The target is a diguanylate cyclase from Pseudomonadota, possibly a single domain of it.

Target sequence: MPNLFQQLAAYNAWANARLYEAALALPEELYFADTGVFFRSLHGTLNHLLLTDRLWLTRLTGVGQQPKRLDEILYRDRRELTLARLAEDARLIALVSGYDEEALARPHAYQTTSGKPQEQPLSDILLHLFNHQTHHRGQAHACLSILTRQEPPSLDLLVMQRGLPPPDLAERLGSSTPA

Starting binder: MLKKLTKEQRQLILAEFAQSFIDYYREKTGGKSVSDEEFKKIFEDFLDKNKDEIEAFLKYLQQ

Predicted structure:
Amino acid sequence: MPNLFQQLAAYNAWANARLYEAALALPEELYFADTGVFFRSLHGTLNHLLLTDRLWLTRLTGVGQQPKRLDEILYRDRRELTLARLAEDARLIALVSGYDEEALARPHAYQTTSGKPQEQPLSDILLHLFNHQTHHRGQAHACLSILTRQEPPSLDLLVMQRGLPPPDLAERLGSSTPA
Amino acid sequence: MLKKLTKEQRQLILAEFAQSFIDYYREKTGGKSVSDEEFKKIFEDFLDKNKDEIEAFLKYLQQ
Repeated sequence: MPNLFQQLAAYNAWANARLYEAALALPEELYFADTGVFFRSLHGTLNHLLLTDRLWLTRLTGVGQQPKRLDEILYRDRRELTLARLAEDARLIALVSGYDEEALARPHAYQTTSGKPQEQPLSDILLHLFNHQTHHRGQAHACLSILTRQEPPSLDLLVMQRGLPPPDLAERLGSSTPA
Repeated sequence: MLKKLTKEQRQLILAEFAQSFIDYYREKTGGKSVSDEEFKKIFEDFLDKNKDEIEAFLKYLQQ
């Protein structure tokens, strides 16, 4: 039986796939437009979401490097960003699948971006990670509404639970017919 | 051979393919922005160069 965090990792990937499909369908000028959200644009928001997941994976695994700024643009090309998102979501699912209840309860030590030592139960760290994703994913979802004046694809967890499959982003990128 | 991949192993393989393509794409473009047509061509070239590994993995997923 999958634990709560395995379900949250699956949802995170499902929601990102739907969000990124809609984002890729936008004309480039709309995708990069400043909508006034916290990270300015849809592109900025999606980069932040990827950046923070990489930051937490580095803290949890000890591999990788921490960013200097939380608003850094990791990928200027939205197609590269999409592939990086797919890779990161797969890594999150793999990571979480290896944790049992004992591991989730165990304290994990890490350093903040400023180098301050912290220690928290692994479950608290994962809860923050997925909650933070949902928070900023909501901002990206709002960008779609603002930019298109239409209802964006639903990101409700219930829709995934009722069996709607995610889009195939790799096949979408292999298609030469952007909007 | 690949008939008994765990969910974890499948995810790690997907991540590796995606990362490998990102590296290939940057090598081919020198980090420059390219048209959607050129992107598709580079993507198809990558798939062709990695055909055996991709076909093996896809056969597993179809089971």

Every structure and binding effect here is computed rather than measured.

## Step 1

Q: The binder's Gln11, in its first helix, packs against target Ala90, Ile93 and Ala94, and its Lys40, in the second, against Gly174 and Ser176. Is p.Gln11Met/p.Lys40Arg predicted to strengthen binding?

A: Yes, and it becomes the running best. Both new residues keep the same partners. Methionine may suit that nonpolar patch better than an amide, though neither change is tested alone.

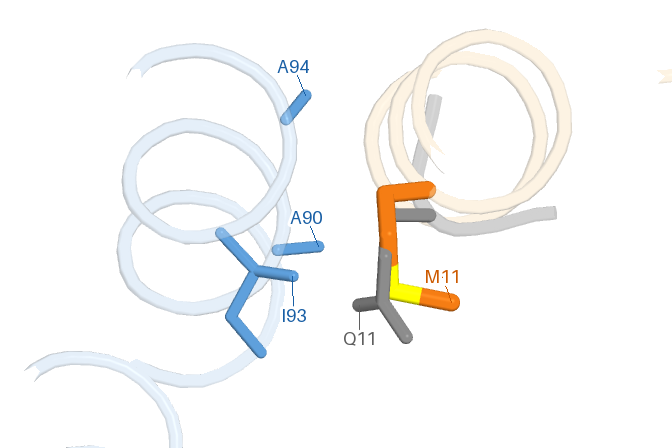
Binder change p.Gln11Met beside target Ala90, Ile93 and Ala94, with the old side chain gray, the new one orange and target residues blue. Each close-up shows one of several predicted models, with close polar atoms joined by dashes; a bond that most other predictions lack is treated as absent in the text.

## Step 2

Q: The binder's Leu2 and Glu44 have no steady partners, while Phe43 lies against target Gly174. Should p.Leu2Phe/p.Phe43Leu/p.Glu44His be expected to bind worse than the running best?

A: No, better, so it is carried forward. Phe2 packs on target Ala170 and Ser175, Leu43 grazes Leu173, and His44 touches Ser175 and hydrogen-bonds to Gly174's backbone.

The binder also shifts. Its Glu8 leaves target Ala94 and Met11 leaves Ala90 and Ile93, while Lys7 and Arg10 reach Asp168, the arginine forming a salt bridge. Engaging the target's C-terminal stretch probably helps.

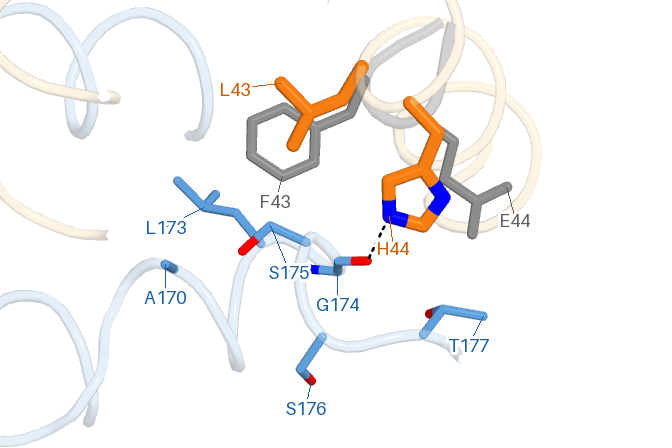
Changes p.Phe43Leu/p.Glu44His near target Leu173, Gly174 and Ser175.

## Step 3

Q: Along the binder's first helix, Lys7 touches target Asp168 and Pro166's backbone, Ala18 packs on Leu83, and Gln19 brushes Tyr75. Tyr25 hydrogen-bonds to Asp77 and Arg79 and rests on Glu80. Does the prediction for p.Lys7Ser/p.Ala18Gly/p.Gln19Leu/p.Tyr25Lys favour binding or disfavour it?

A: It favours binding, giving a new running best. Ser7 hydrogen-bonds to target Asp168, Gly18 hardly meets Leu83, Leu19 covers Ala84 and Ala87, and Lys25 forms a salt bridge with Glu80. Binder Leu14 also gains target Leu173. Added nonpolar packing and charge pairing plausibly share the credit.

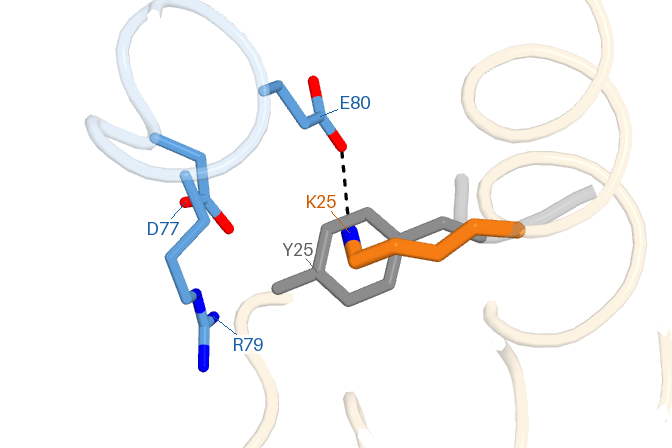
Change p.Tyr25Lys with target Asp77, Arg79 and Glu80.

## Step 4

Q: Binder Phe2 and Arg10 touch target Ala170, and Arg10 pairs with Asp168. Leu19 covers Ala84 and Ala87, and Phe39 packs on Arg79, Leu173 and Gly174. With p.Phe2Trp/p.Arg10Val/p.Leu19Tyr/p.Phe39Tyr, would predicted binding remain the same?

A: No, it would fall sharply, and no reliable pose emerges. Valine cannot form the salt bridge, and the larger aromatics may crowd their sites.

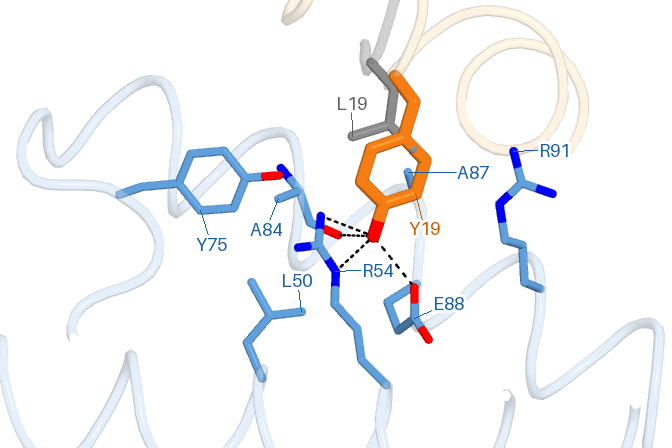
Change p.Leu19Tyr near target Ala84 and Ala87.

## Step 5

Q: Binder Leu14 nestles among target Leu83, Leu86, Ala170 and Leu173, Ala15 touches Leu86, and Leu19 covers Ala84 and Ala87. Is p.Leu14Lys/p.Ala15Trp/p.Leu19Met a predicted downgrade?

A: Yes, a large one, with the binder's placement uncertain. Burying a charge among leucines is likely costly, and tryptophan may not fit where alanine sits.

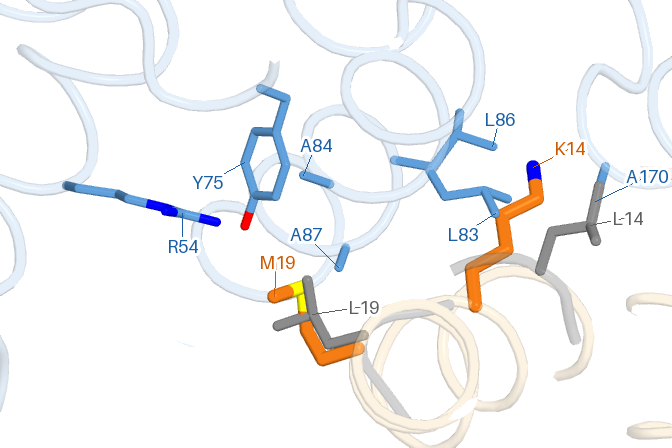
Changes p.Leu14Lys/p.Leu19Met near target Leu83, Ala84, Leu86 and Ala87.

## Step 6

Q: Binder Leu14 and Ala15 share target Leu86, Phe21 packs on Leu83, and Ile22 on Tyr75, Glu80 and Leu83. Claim: p.Leu14Ile/p.Ala15Leu/p.Phe21Tyr/p.Ile22Lys and the running best are predicted to bind about equally. True or false?

A: False; the variant fares far worse and has no trustworthy pose. Altered shapes at binder positions 14 and 15, or polar groups beside target Leu83, could each spoil the packing.

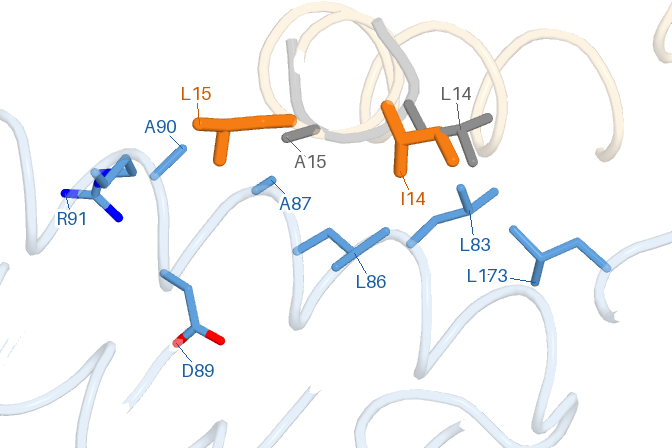
Changes p.Leu14Ile/p.Ala15Leu laid onto the earlier pose, near target Leu83, Leu86 and Ala87.

## Step 7

Q: Binder Arg10 pairs with target Asp168, and Leu14 fills the leucine patch. Val34, in the loop between helices, hydrogen-bonds to Arg79 through its backbone, and Arg40 touches Gly174. Does p.Arg10Lys/p.Leu14Tyr/p.Val34Asn/p.Arg40Glu strengthen predicted binding?

A: No, it gets much weaker. Tyr14 and Asn34 add hydrogen bonds to target Ser175 and Arg79 respectively, and Glu40 still touches Gly174. But Lys10 loses the salt bridge and Tyr14 loses Leu86, while binder Lys25 nears the like-charged target Arg79. These costs apparently outweigh the new bonds.

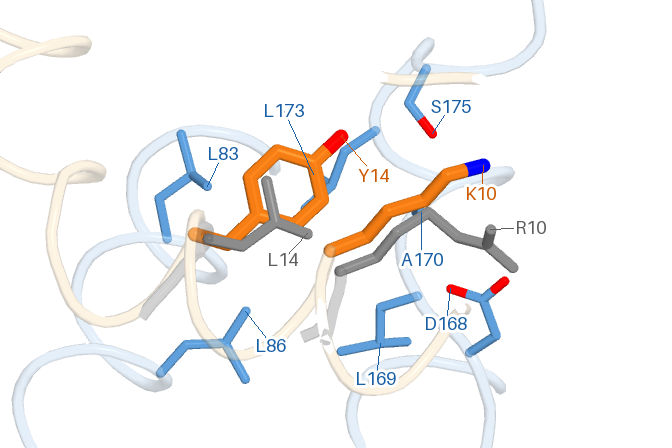
Changes p.Arg10Lys/p.Leu14Tyr with target Leu86, Asp168, Leu173 and Ser175.

## Step 8

Q: The backbones of binder Val34 and Ser35 hold target Arg79, while Arg10 meets Asp168 and Arg40 meets Gly174. Should p.Arg10Thr/p.Val34Leu/p.Ser35Arg/p.Arg40Glu be expected to bind worse?

A: Yes, far worse, with no dependable placement. Threonine gives up the salt bridge, and Arg35 may repel target Arg79.

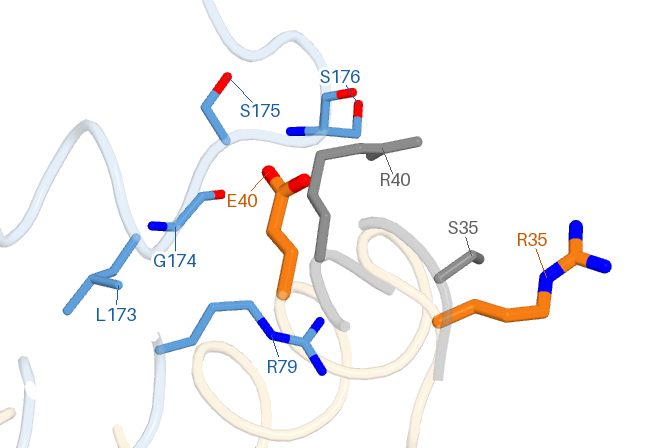
Changes p.Ser35Arg/p.Arg40Glu near target Arg79 and Gly174.

## Step 9

Q: Binder Phe2 rests on target Ala170, and Phe39 on Arg79, Leu173 and Gly174. Is p.Phe2Tyr/p.Phe39Tyr, which adds a hydroxyl to each ring, predicted to favour binding or disfavour it?

A: It strongly disfavours binding. Tyr2 has no steady partner. Tyr39 hydrogen-bonds to target Leu173's backbone but leaves Arg79, which also loses its bonds to binder Val34 and Ser35. The hydroxyl at 39 may redirect the ring and loosen the loop, though Tyr2 could share the blame.

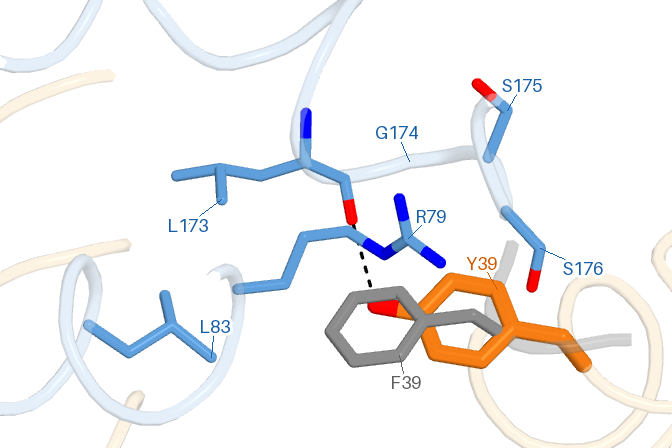
Change p.Phe39Tyr with target Arg79, Leu173 and Gly174.

## Step 10

Q: Binder Phe2 and Leu19 both cover target alanines: Ala170 for the first, Ala84 and Ala87 for the second. With p.Phe2Met/p.Leu19Lys, would computed binding remain the same?

A: No, it would decrease. Met2 only brushes target Ser175, Lys19 finds no lasting contact, and binder Leu14 loses target Leu173. Lysine seems a poor match for alanine methyl groups, and flexible methionine may not replace a flat ring.

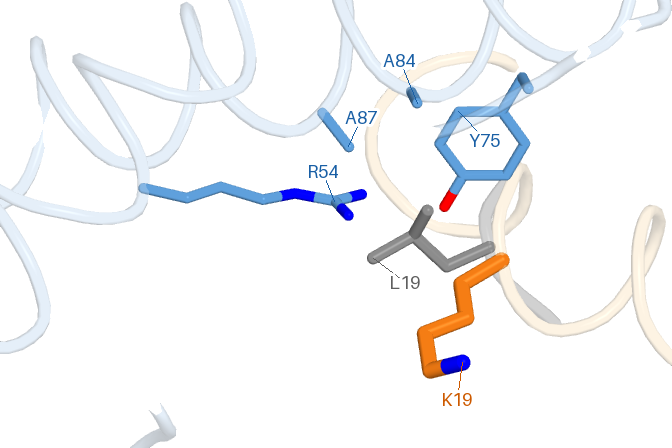
Change p.Leu19Lys near target Ala84 and Ala87.

## Step 11

Q: Binder Ser7 hydrogen-bonds to target Asp168, Lys25 pairs with Glu80, and Arg40 touches Gly174. Should p.Ser7Arg/p.Lys25Tyr/p.Arg40Asn count as a predicted downgrade?

A: Yes, a steep one. Tyr25 regains its bonds to target Asp77 and Arg79, and Asn40 bonds to Gly174's backbone. However, the Lys25 salt bridge is gone, and Arg7 packs on Pro167 and Asp168 without hydrogen-bonding. Binder Met11 and Leu14 lose target Asp168 and Leu173 respectively, suggesting a less well seated first helix.

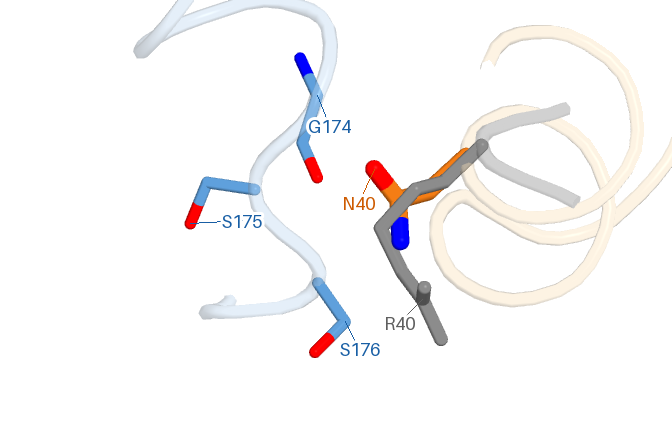
Change p.Arg40Asn beside target Gly174, Ser175 and Ser176.

## Step 12

Q: Binder Phe21 packs on target Leu83, Arg26 pairs with Glu80, and Phe39 lies against Arg79, Leu173 and Gly174. Claim: p.Phe21Leu/p.Arg26Asn/p.Phe39Leu leaves predicted binding about equal. True or false?

A: False; it is far weaker. Neither leucine holds a steady contact, and Asn26 offers Glu80 only a hydrogen bond. The binder shifts, gaining target Tyr75, Ala90 and Arg91, but its Phe2 and Ser7 lose their partners. Leucine may lack the rings' reach.

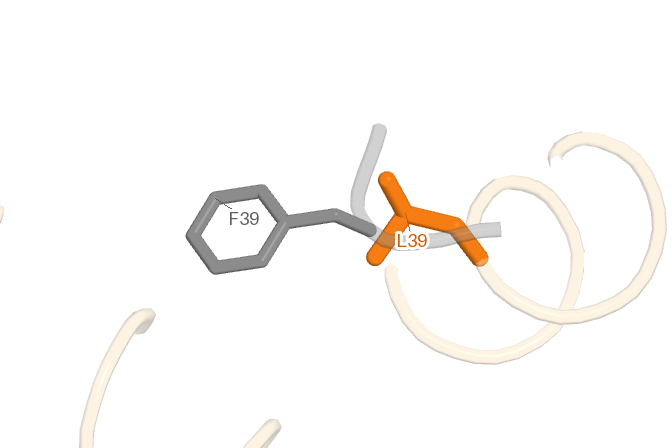
Change p.Phe39Leu, with the old binder laid onto the new pose and no target residue close enough to draw.

## Step 13

Q: Binder Gly18 grazes target Leu83, and Leu19 covers Ala84 and Ala87. Asp36 forms a salt bridge with Arg79, which Phe39 also touches. Is p.Gly18Asn/p.Leu19Trp/p.Asp36Asn/p.Phe39Tyr modelled to strengthen binding?

A: No, it greatly weakens it and leaves the pose unresolved. Possible causes are the lost charge pair, added bulk on the first helix, and tyrosine again at binder position 39.

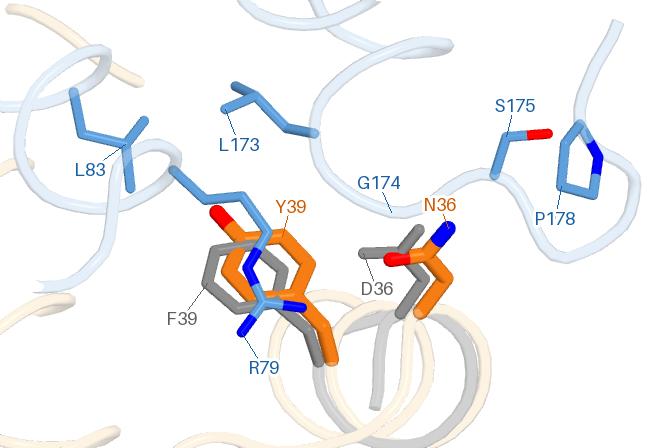
Changes p.Asp36Asn/p.Phe39Tyr laid onto the earlier pose, near target Arg79, Leu173 and Gly174.

## Step 14

Q: Binder Phe21 touches target Leu83, while Ser35's backbone and Phe39's ring meet Arg79. Should p.Phe21Ile/p.Ser35Tyr/p.Phe39Thr be expected to bind worse?

A: Yes, much worse, and no convincing pose is found. As in step 12, both rings give way to smaller side chains, which probably leaves gaps.

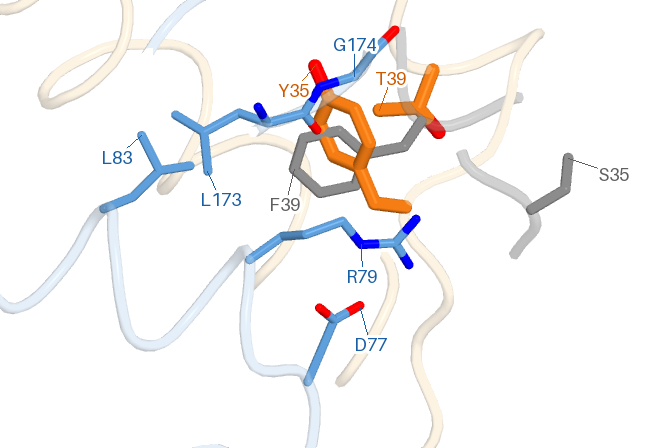
Changes p.Ser35Tyr/p.Phe39Thr laid onto the earlier pose, near target Asp77, Arg79 and Leu173.

## Step 15

Q: Binder Phe2 touches target Ala170, and Met11 packs on Leu86, Asp168 and Leu169. Arg26 pairs with Glu80, and Asp36 with Arg79. Is p.Phe2Met/p.Met11Ile/p.Arg26Pro/p.Asp36Phe predicted to favour binding or disfavour it?

A: It heavily disfavours binding, and the placement is doubtful. Neither Pro26 nor Phe36 can form a salt bridge, and proline may disrupt the first helix.

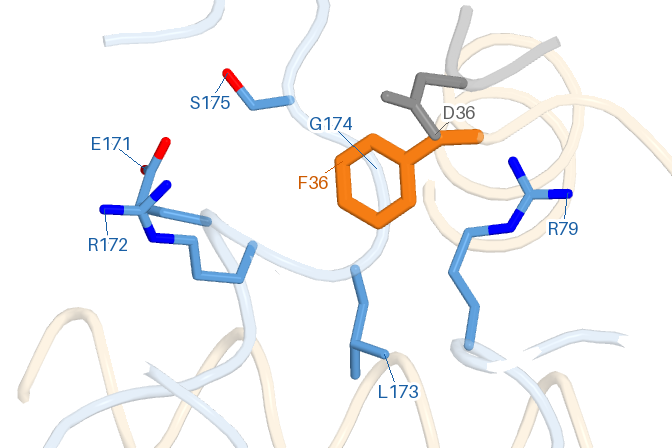
Change p.Asp36Phe laid onto the earlier pose, near target Arg79 and Leu173.

## What this target wants

The overall best is the step 3 design, carrying all the changes from steps 1 to 3. It has a confidently modelled interface and is predicted to bind far better than the start.

Final binder: MFKKLTSEQRMLILAEFGLSFIDYKREKTGGKSVSDEEFRKILHDFLDKNKDEIEAFLKYLQQ

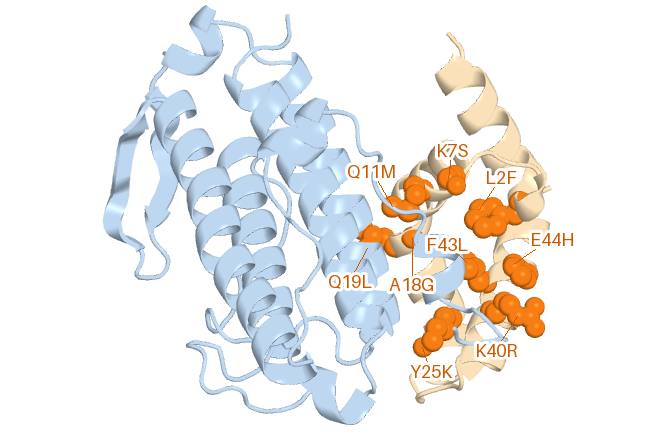
The final complex, with the target pale blue, the binder pale orange and side chains that differ from the start as orange spheres.

The predictions favour a nonpolar first-helix face, with binder Met11, Leu14, a small Ala15, Leu19, Phe21 and Ile22 covering the target surface around Leu83, Leu86, Ala87 and Leu173. They also favour plain phenyl rings at binder positions 2 and 39, against target Ala170 and the Arg79, Leu173 and Gly174 patch respectively.

Around that core, they favour matched polar partners: binder Ser7 and Arg10 for target Asp168, Lys25 and Arg26 for Glu80, and Asp36 with the backbone of positions 34 and 35 for Arg79.

Because changes always come in groups, these preferences are inferences. The predictions argue against putting charge or extra bulk into the nonpolar face, shrinking or hydroxylating the phenylalanines, and giving up salt bridges or packing for new hydrogen bonds.